# Mutating a nanobody against phosphoribosyl-ATP pyrophosphatase

The surface this nanobody covers on phosphoribosyl-ATP pyrophosphatase from Eubacteriales is mostly helical, with an adjoining loop. It mixes tyrosines with lysines and many acidic side chains. All structures and outcomes here are computed predictions, and real binding may differ.

Target sequence: MNQNNVIKDLYEIIEDRKINPGENSYTSYLFEKGLDKILKKVGEECSEVIIGSKNNNKNEIIYEISDLIYHILVLMVEQNIKLEDIEKELSKRREKTGNKKPERIGVDKNS

Starting nanobody: QVQLQESGGGLVQAGGSLRLSCAASGNIFSIGIMGWYRQAPGKEREFVAAISRGGSTDYADSVKGRFTISRDNAKNTVYLQMNSLKPEDTAVYYCASLWGTYWGQGTQVTVSS

The predicted pose of the binder on its target:
């Protein structure tokens, strides 16, 4: 619903497809086939991103990255990995990058 | 923008064959994985088959061995070859992008016993 949360919305749709497999969607098919099928699709989409980048076609790259993200989200749901788990790890790395400068007075910020 | 147009539906006797086509217009490289879905009267729409840009295929168990999805990237067209048709294959068949972002209008397939 909130346009700023497209990835979160997609994750929730994928979660719903796992819970409600009676709709027989492609996403439900992936969960039915299991981890090895999902991993194969992730690998295939990763290869397509590489090919699109070598072709120097921006629209192709955008769509292949989007398909890769979709399959990564399917993998995350399959493995019970939440979006906040990834956000925590990335935030932790960002904080370490920000520690290269000496202290700055009055800066007390979390993000 | 991408537009999808299905064709090839019709009436066929059980055991027969039919070939559906889905012509895409616009930037075909922006589509990626394409698929076929179907919706029988009074039932939920269901996944039938998918094909990646590189040619990798996936099929619902109910059609595996009988249906073949293929694509011709030069013609921007995706095909569904349906063999050994059964009355339970009767449905409106839709061509779609994997995410449901782009859908065709649908083509009716009716299999008589």
């Amino acid at each position: 619903m909130n346009q700023n949360n497209v990835i979160k919305d997609l994750y929730e749709i994928i979660e719903d497809r796992k819970i409600n497999p009676g709709e027989n969607s492609y996403t439900s098919y992936l969960f039915e086939k299991g981890l090895d099928k999902i991993l194969k699709k992730v690998g295939e989409e990763c290869s397509e991103v590489i090919i699109g980048s070598k072709n120097n076609n921006k629209n192709e790259i955008i769509y292949e990255i989007s398909d890769l993200i979709y399959h990564i989200l399917v993998l995350m749901v399959e493995q019970n990995i939440k979006l906040e788990d990834i956000e925590k790890e990335l935030s932790k790395r960002r904080e370490k990058t920000g520690n290269k400068k000496p202290e700055r007075i009055g800066v007390d910020k979390n993000s | 923008q991408v537009q999808l147009q299905e064709s090839g539906g019709g009436l066929v006797q059980a055991g027969g064959s039919l070939r559906l086509s889905c012509a895409a217009s616009g930037n075909i490289f922006s589509i990626g994985i394409m698929g076929w879905y179907r919706q029988a009267p009074g039932k939920e729409r269901e996944f039938v088959a998918a094909i990646s840009r590189g040619g990798s295929t996936d099929y619902a168990d109910s059609v595996k061995g009988r249906f073949t999805i293929s694509r011709d990237n030069a013609k921007n067209t995706v095909y569904l070859q349906m063999n050994s048709l059964k009355p339970e294959d009767t449905a409106v068949y839709y061509c779609a992008s994997l995410w449901g972002t782009y859908w065709g209008q649908g083509t009716q397939v009716t299999v008589s016993s």

Numbering runs sequentially along each chain rather than following an antibody scheme. Mutations are always in the binder, and each candidate is compared with the reference, the best design so far.

## 1. p.Ser30Ile + p.Ala50Gly

Ser30 in CDR1 has no steady target contact, while Ala50 in CDR2 packs on target Tyr26. Binding-wise, the variant is predicted to be unchanged, so the starting design remains the reference. Ile30 grazes target Tyr63 and Gly50 loses the packing, suggesting that both effects are small or that they cancel.

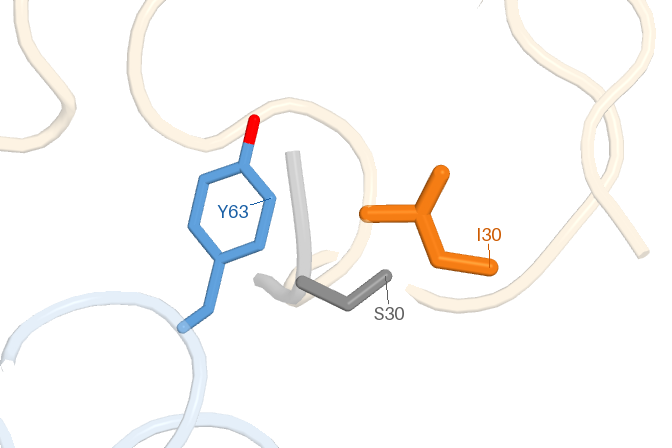
p.Ser30Ile near target Tyr63, with the old side chain gray, the new one orange and target residues blue. Throughout, dashed lines are the polar contacts of just the one model drawn; a bond that most other predictions lack is treated as absent in the text.

## 2. p.Ile31Ser

Ile31 in CDR1 makes no lasting contact with the target. The mutation is computed to be binding-neutral and is not kept. Ser31 only brushes target Tyr63 and Asp67, apparently too lightly to matter.

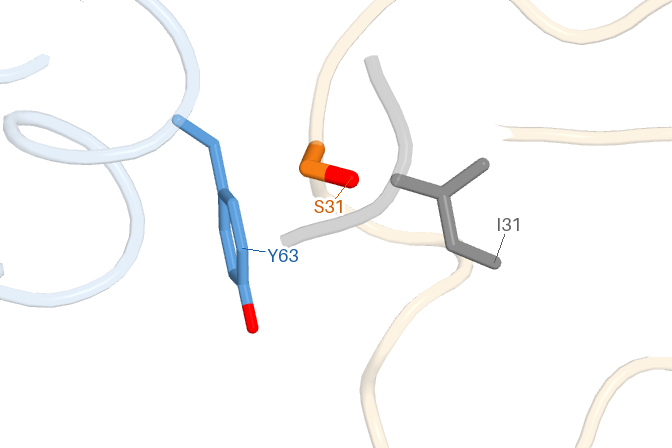
p.Ile31Ser beside target Tyr63.

## 3. p.Gly32Val + p.Arg53Pro

Gly32 in CDR1 lightly touches target Glu64 and Asp67, and Arg53 in CDR2 forms salt bridges with target Glu48 and Glu60. With this pair, predicted binding comes out weaker than for the reference. No reliable binding arrangement emerges. Proline cannot make those salt bridges and valine may crowd the surface, so either could be responsible.

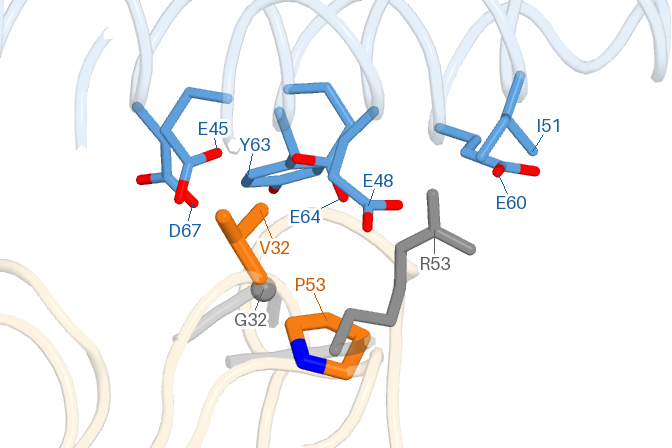
p.Gly32Val + p.Arg53Pro laid onto the earlier pose, with target residues including Glu48, Glu60, Glu64 and Asp67.

## 4. p.Tyr59Phe + p.Leu98Phe

Tyr59 in CDR2 grazes target Tyr29, and Leu98 in CDR3 rests on target Tyr26 and Tyr70. The modelled interaction is undisturbed by these mutations, and the reference stands.

Phe59 hydrogen-bonds to target Tyr29 through its backbone, while Phe98 has no steady contact. Elsewhere, binder Phe29 packs on target Tyr63 and the backbone of binder Arg45 bonds to target Asn24, perhaps offsetting the lost leucine packing.

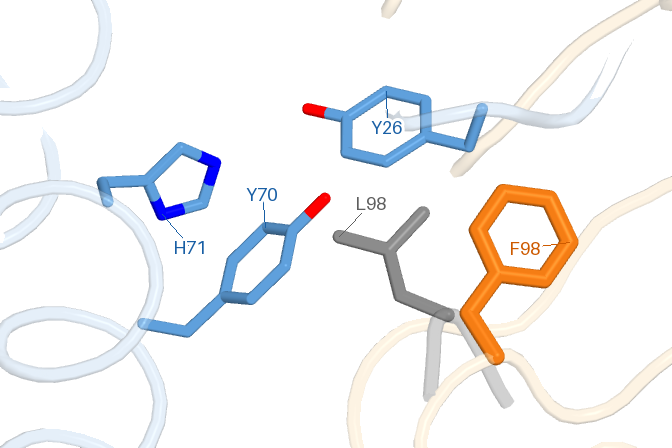
p.Leu98Phe with target Tyr26, Tyr70 and His71.

## 5. p.Asp58Pro + p.Tyr59Ile

Asp58 in CDR2 packs against and hydrogen-bonds to target Tyr29, and forms salt bridges with target Lys37 and Lys41. Its neighbor Tyr59 only skims that tyrosine. Against the target, the pair makes for a far worse predicted binder, which cannot be placed with confidence. Losing the carboxylate between the lysines is a likely cause, although proline's backbone constraints or Ile59 may contribute.

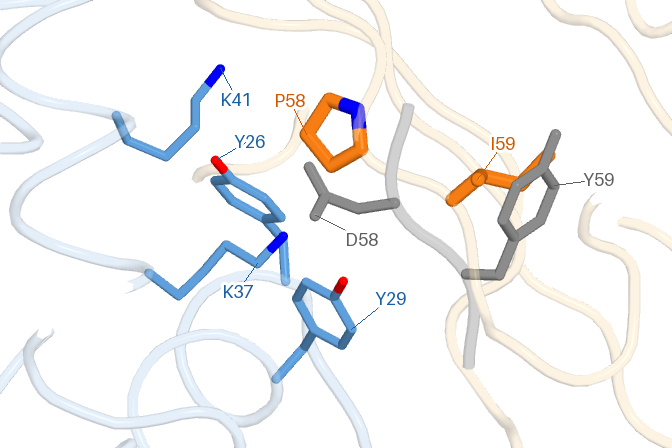
p.Asp58Pro + p.Tyr59Ile with target Tyr26, Tyr29, Lys37 and Lys41.

## 6. p.Phe29Pro + p.Ser56Arg

Binder Phe29 in CDR1 has no stable contact, and Ser56 in CDR2 hydrogen-bonds to target Glu44. Binding-wise, this candidate is expected to be unchanged, and it is set aside.

Pro29 also lacks steady contact. Arg56 packs and forms salt bridges with target Glu44 and Glu48, and binder Arg45 gains a backbone bond to target Asn24. The cost of immobilizing and desolvating an arginine may cancel its charge pairing.

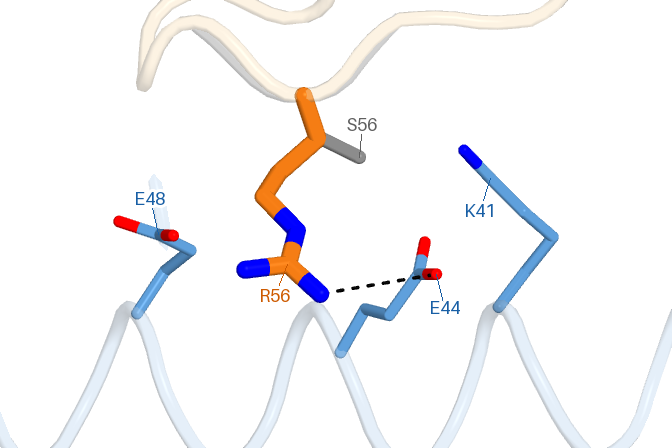
p.Ser56Arg with target Lys41, Glu44 and Glu48, the old binder laid onto the new pose.

## 7. p.Ile31Thr

Ile31, which has no steady partner, now becomes a small polar threonine. The mutation is binding-neutral in the prediction and is not carried forward. Thr31 grazes target Asp67, while binder Tyr37 and Arg45 pick up contacts with target Asn24. As with serine, changing this position alone seems to matter little.

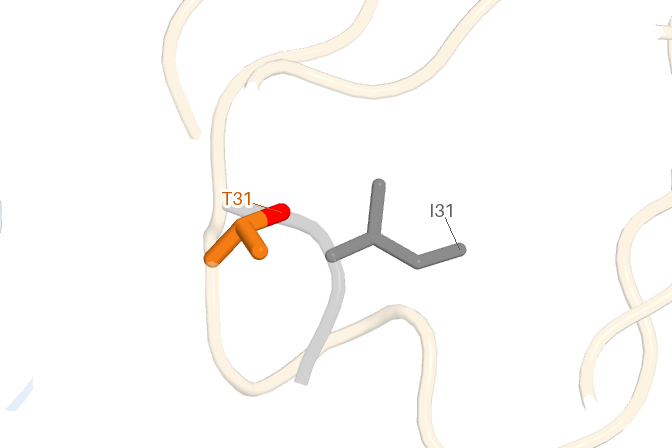
p.Ile31Thr, the old binder laid onto the new pose, with no target residue close enough to draw.

## 8. p.Phe29Arg + p.Asp58Phe

Binder Phe29 lacks a steady partner, whereas Asp58 engages target Tyr29, Lys37 and Lys41. With these mutations, computed binding comes out far weaker than for the reference, and no dependable pose is found. Arg29 may share the blame, but both candidates lacking Asp58 fare very poorly, which suggests that the target lysines need an acidic partner.

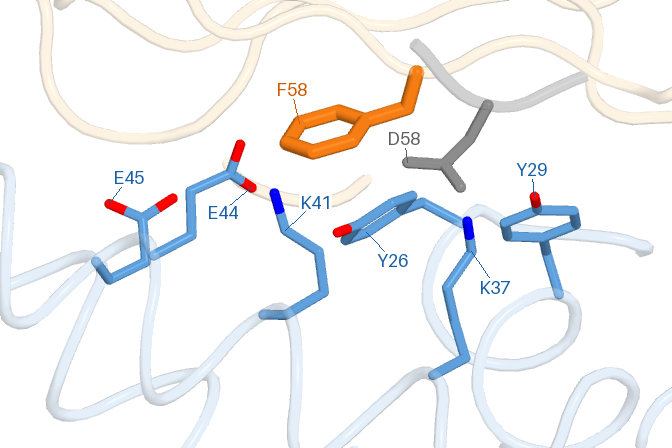
p.Asp58Phe with target residues including Tyr26, Tyr29, Lys37 and Lys41.

## 9. p.Phe29Ala + p.Tyr59Gly

Both mutations remove an aromatic ring: binder Phe29 has no steady contact, and Tyr59 just reaches target Tyr29. Due to this pair, the predicted interaction is reinforced, and the candidate becomes the reference.

Ala29 brushes target Tyr63, Gly59 still skims target Tyr29, and binder Ile33 now packs on target Asp67. Shedding bulk may let the loops settle differently, but neither mutation can be credited alone.

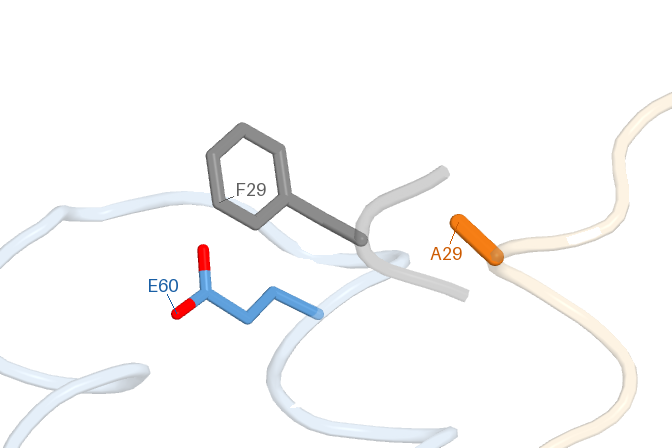
p.Phe29Ala near target Glu60.

## 10. p.Gly32Ser + p.Ser52Gly

In the new reference, Gly32 lightly touches target Tyr63 and Asp67, and Ser52 in CDR2 grazes target Glu45. Against the target, the pair makes for a worse binder in the model. Ser32 keeps the same faint contacts, while Gly52 has no steady one. These small differences explain little, though altered loop flexibility is a possible cause.

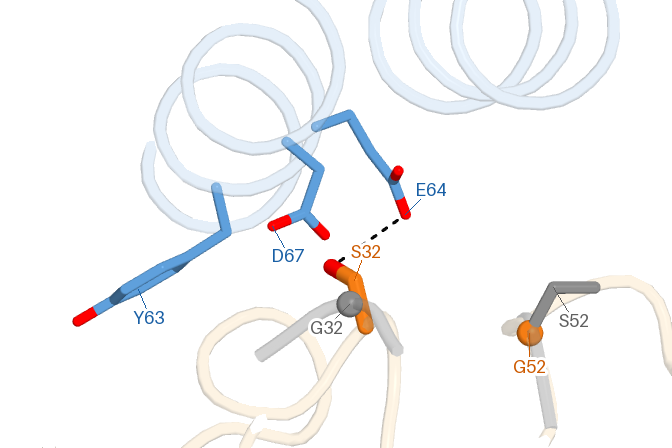
p.Gly32Ser + p.Ser52Gly with target Tyr63, Glu64 and Asp67, the old binder laid onto the new pose.

## 11. p.Gly54Pro

Gly54 in CDR2 lies in glancing contact with target Glu48 and Glu64. Binding-wise, the proline variant is predicted to be impaired, and its placement becomes uncertain. Proline restricts the backbone and removes its amide hydrogen, which probably suits this loop poorly so close to the target's carboxylates.

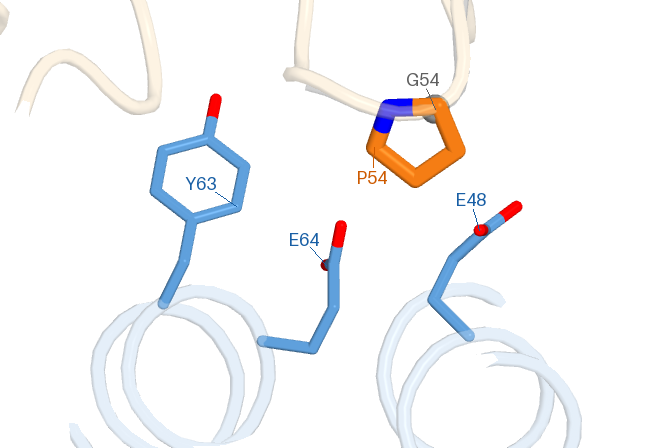
p.Gly54Pro laid onto the earlier pose, with target Glu48, Tyr63 and Glu64.

## 12. p.Ser30Asn + p.Gly32Tyr

Ser30 and Gly32 both brush target Tyr63, and Gly32 also reaches target Asp67. The pair is a predicted loss for binding. Asn30 has no steady contact, although Tyr32 packs on target Tyr63. Every candidate replacing Gly32 has done worse, hinting that glycine suits this spot, but each carries another mutation too.

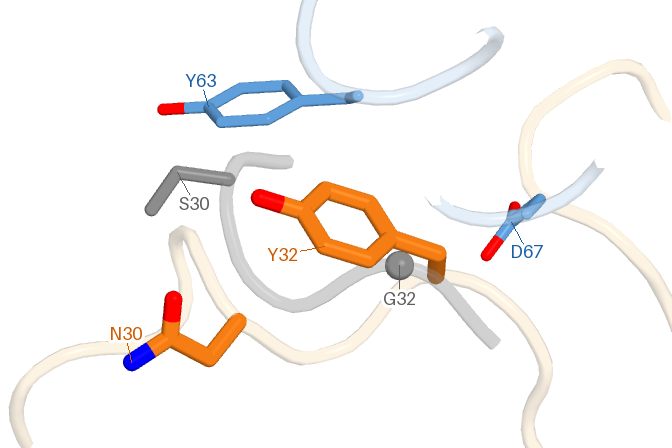
p.Ser30Asn + p.Gly32Tyr with target Tyr63 and Asp67.

## 13. p.Ala29Phe + p.Ser56Arg

Binder Ala29 skims target Tyr63, and Ser56 hydrogen-bonds to target Glu44. With this pair, expected binding comes out weaker than for the reference.

Phe29 likewise only skims target Tyr63. Arg56 forms a salt bridge with target Glu45 and packs on target Glu48, but binder Arg53 loses its hold on target Glu60. Since Arg56 was tolerated in candidate 6, the restored phenylalanine or the different background may be responsible.

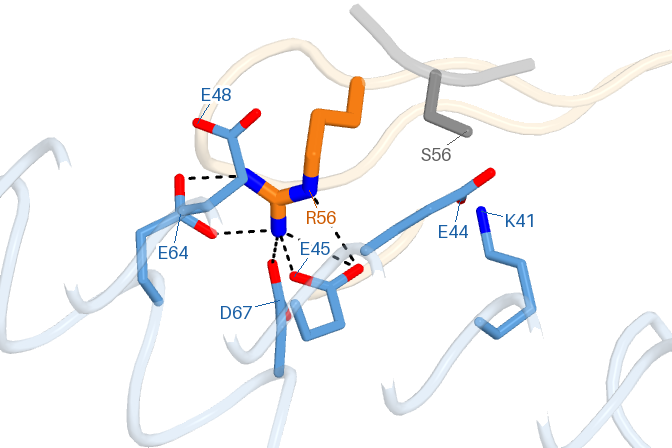
p.Ser56Arg with target residues including Glu44, Glu45 and Glu48.

## 14. p.Arg53Tyr

In the reference, Arg53 packs on target Glu60 and Glu64 and forms a salt bridge with Glu60. Due to this single mutation, the modelled interaction is greatly reinforced, giving a new reference.

Tyr53 packs on target Glu60, Tyr63 and Glu64, and its backbone hydrogen-bonds to target Asp67. Binder Ala29 now packs on target Tyr63 and binder Ile33 on target Tyr26 and Tyr70, although Ser56 loses its bond to target Glu44. A broad ring lying against the helix seems to be worth more here than a salt bridge.

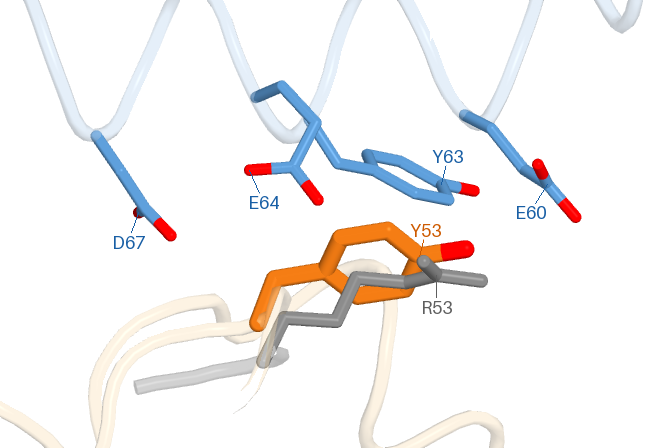
p.Arg53Tyr with target Glu60, Tyr63, Glu64 and Asp67.

## 15. p.Ser30Ile + p.Ile31Ser

Ser30 now packs on target Tyr63, while Ile31 has no steady contact. Against the target, the pair makes for a better predicted binder and becomes the reference.

Ser31 takes over the packing on target Tyr63, leaving Ile30 without a steady partner. Binder Ala29, Ser52 and Leu98 lose contacts with target Tyr63, Glu45 and Tyr26, respectively, so the contacts do not explain the gain. Both mutations appeared in earlier neutral candidates, suggesting that they depend on each other or on the changes kept since.

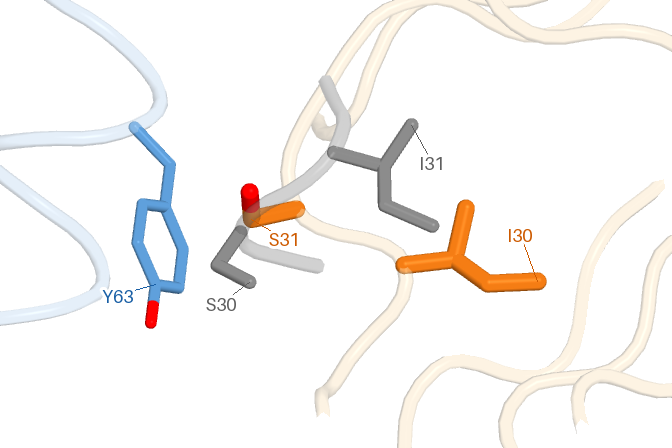
p.Ser30Ile + p.Ile31Ser with target Tyr63, the old binder laid onto the new pose.

## 16. p.Ser52Thr

Ser52 hydrogen-bonds to target Glu48 in the current reference. Binding-wise, the threonine variant is predicted to be unchanged, and serine stays. Thr52 bonds to and packs on target Glu45, while binder Ser56 loses a hydrogen bond to target Glu48. The hydroxyls appear to rearrange among the glutamates without net benefit.

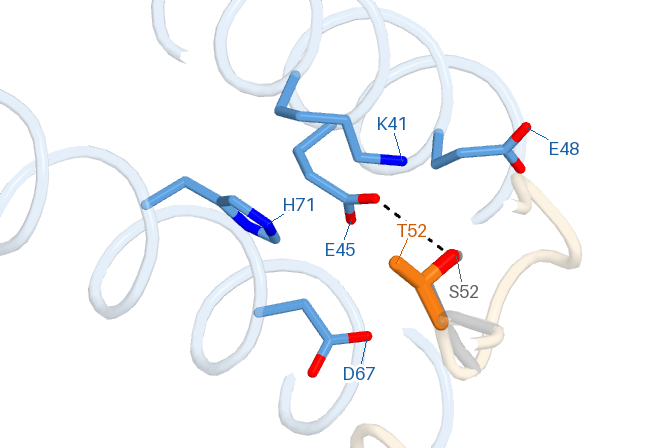
p.Ser52Thr with target residues including Lys41, Glu45 and Glu48.

## What this target wants from a binder

The best design is candidate 15, carrying p.Phe29Ala + p.Ser30Ile + p.Ile31Ser + p.Arg53Tyr + p.Tyr59Gly. It is predicted to bind far better than the starting nanobody, through a confidently modelled interface.

Final sequence: QVQLQESGGGLVQAGGSLRLSCAASGNIAISGIMGWYRQAPGKEREFVAAISYGGSTDGADSVKGRFTISRDNAKNTVYLQMNSLKPEDTAVYYCASLWGTYWGQGTQVTVSS

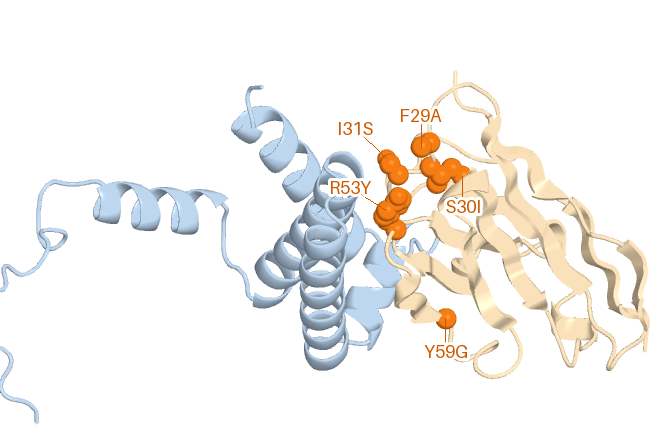
The final complex, with the target pale blue, the binder pale orange and side chains that differ from the start as orange spheres.

The predictions favor an acidic side chain at binder position 58, facing target Lys37 and Lys41, and tyrosine at 53, lying across target Glu60, Tyr63 and Glu64. Small hydroxyl residues at 52 and 56 suit the patch around target Glu45 and Glu48. Alanine at 29 with glycine at 59 is favored as a pair, as is isoleucine at 30 with serine at 31.

Hydrophobic packing completes the modelled interface. Binder Ile33, Phe47 and Ala50 meet target Tyr26, while binder Leu98 and Trp99 cover target Tyr70, with Trp99 also reaching target Leu10, Ile13 and Ile14. Binder Asp61 pairs with target Lys33. Most of these positions were never varied, so their importance is inferred from contacts.

The predictions argue against removing Asp58, placing proline at 54 and, less certainly, replacing Gly32. Nor do they reward adding arginine at 56 simply because the facing surface is acidic.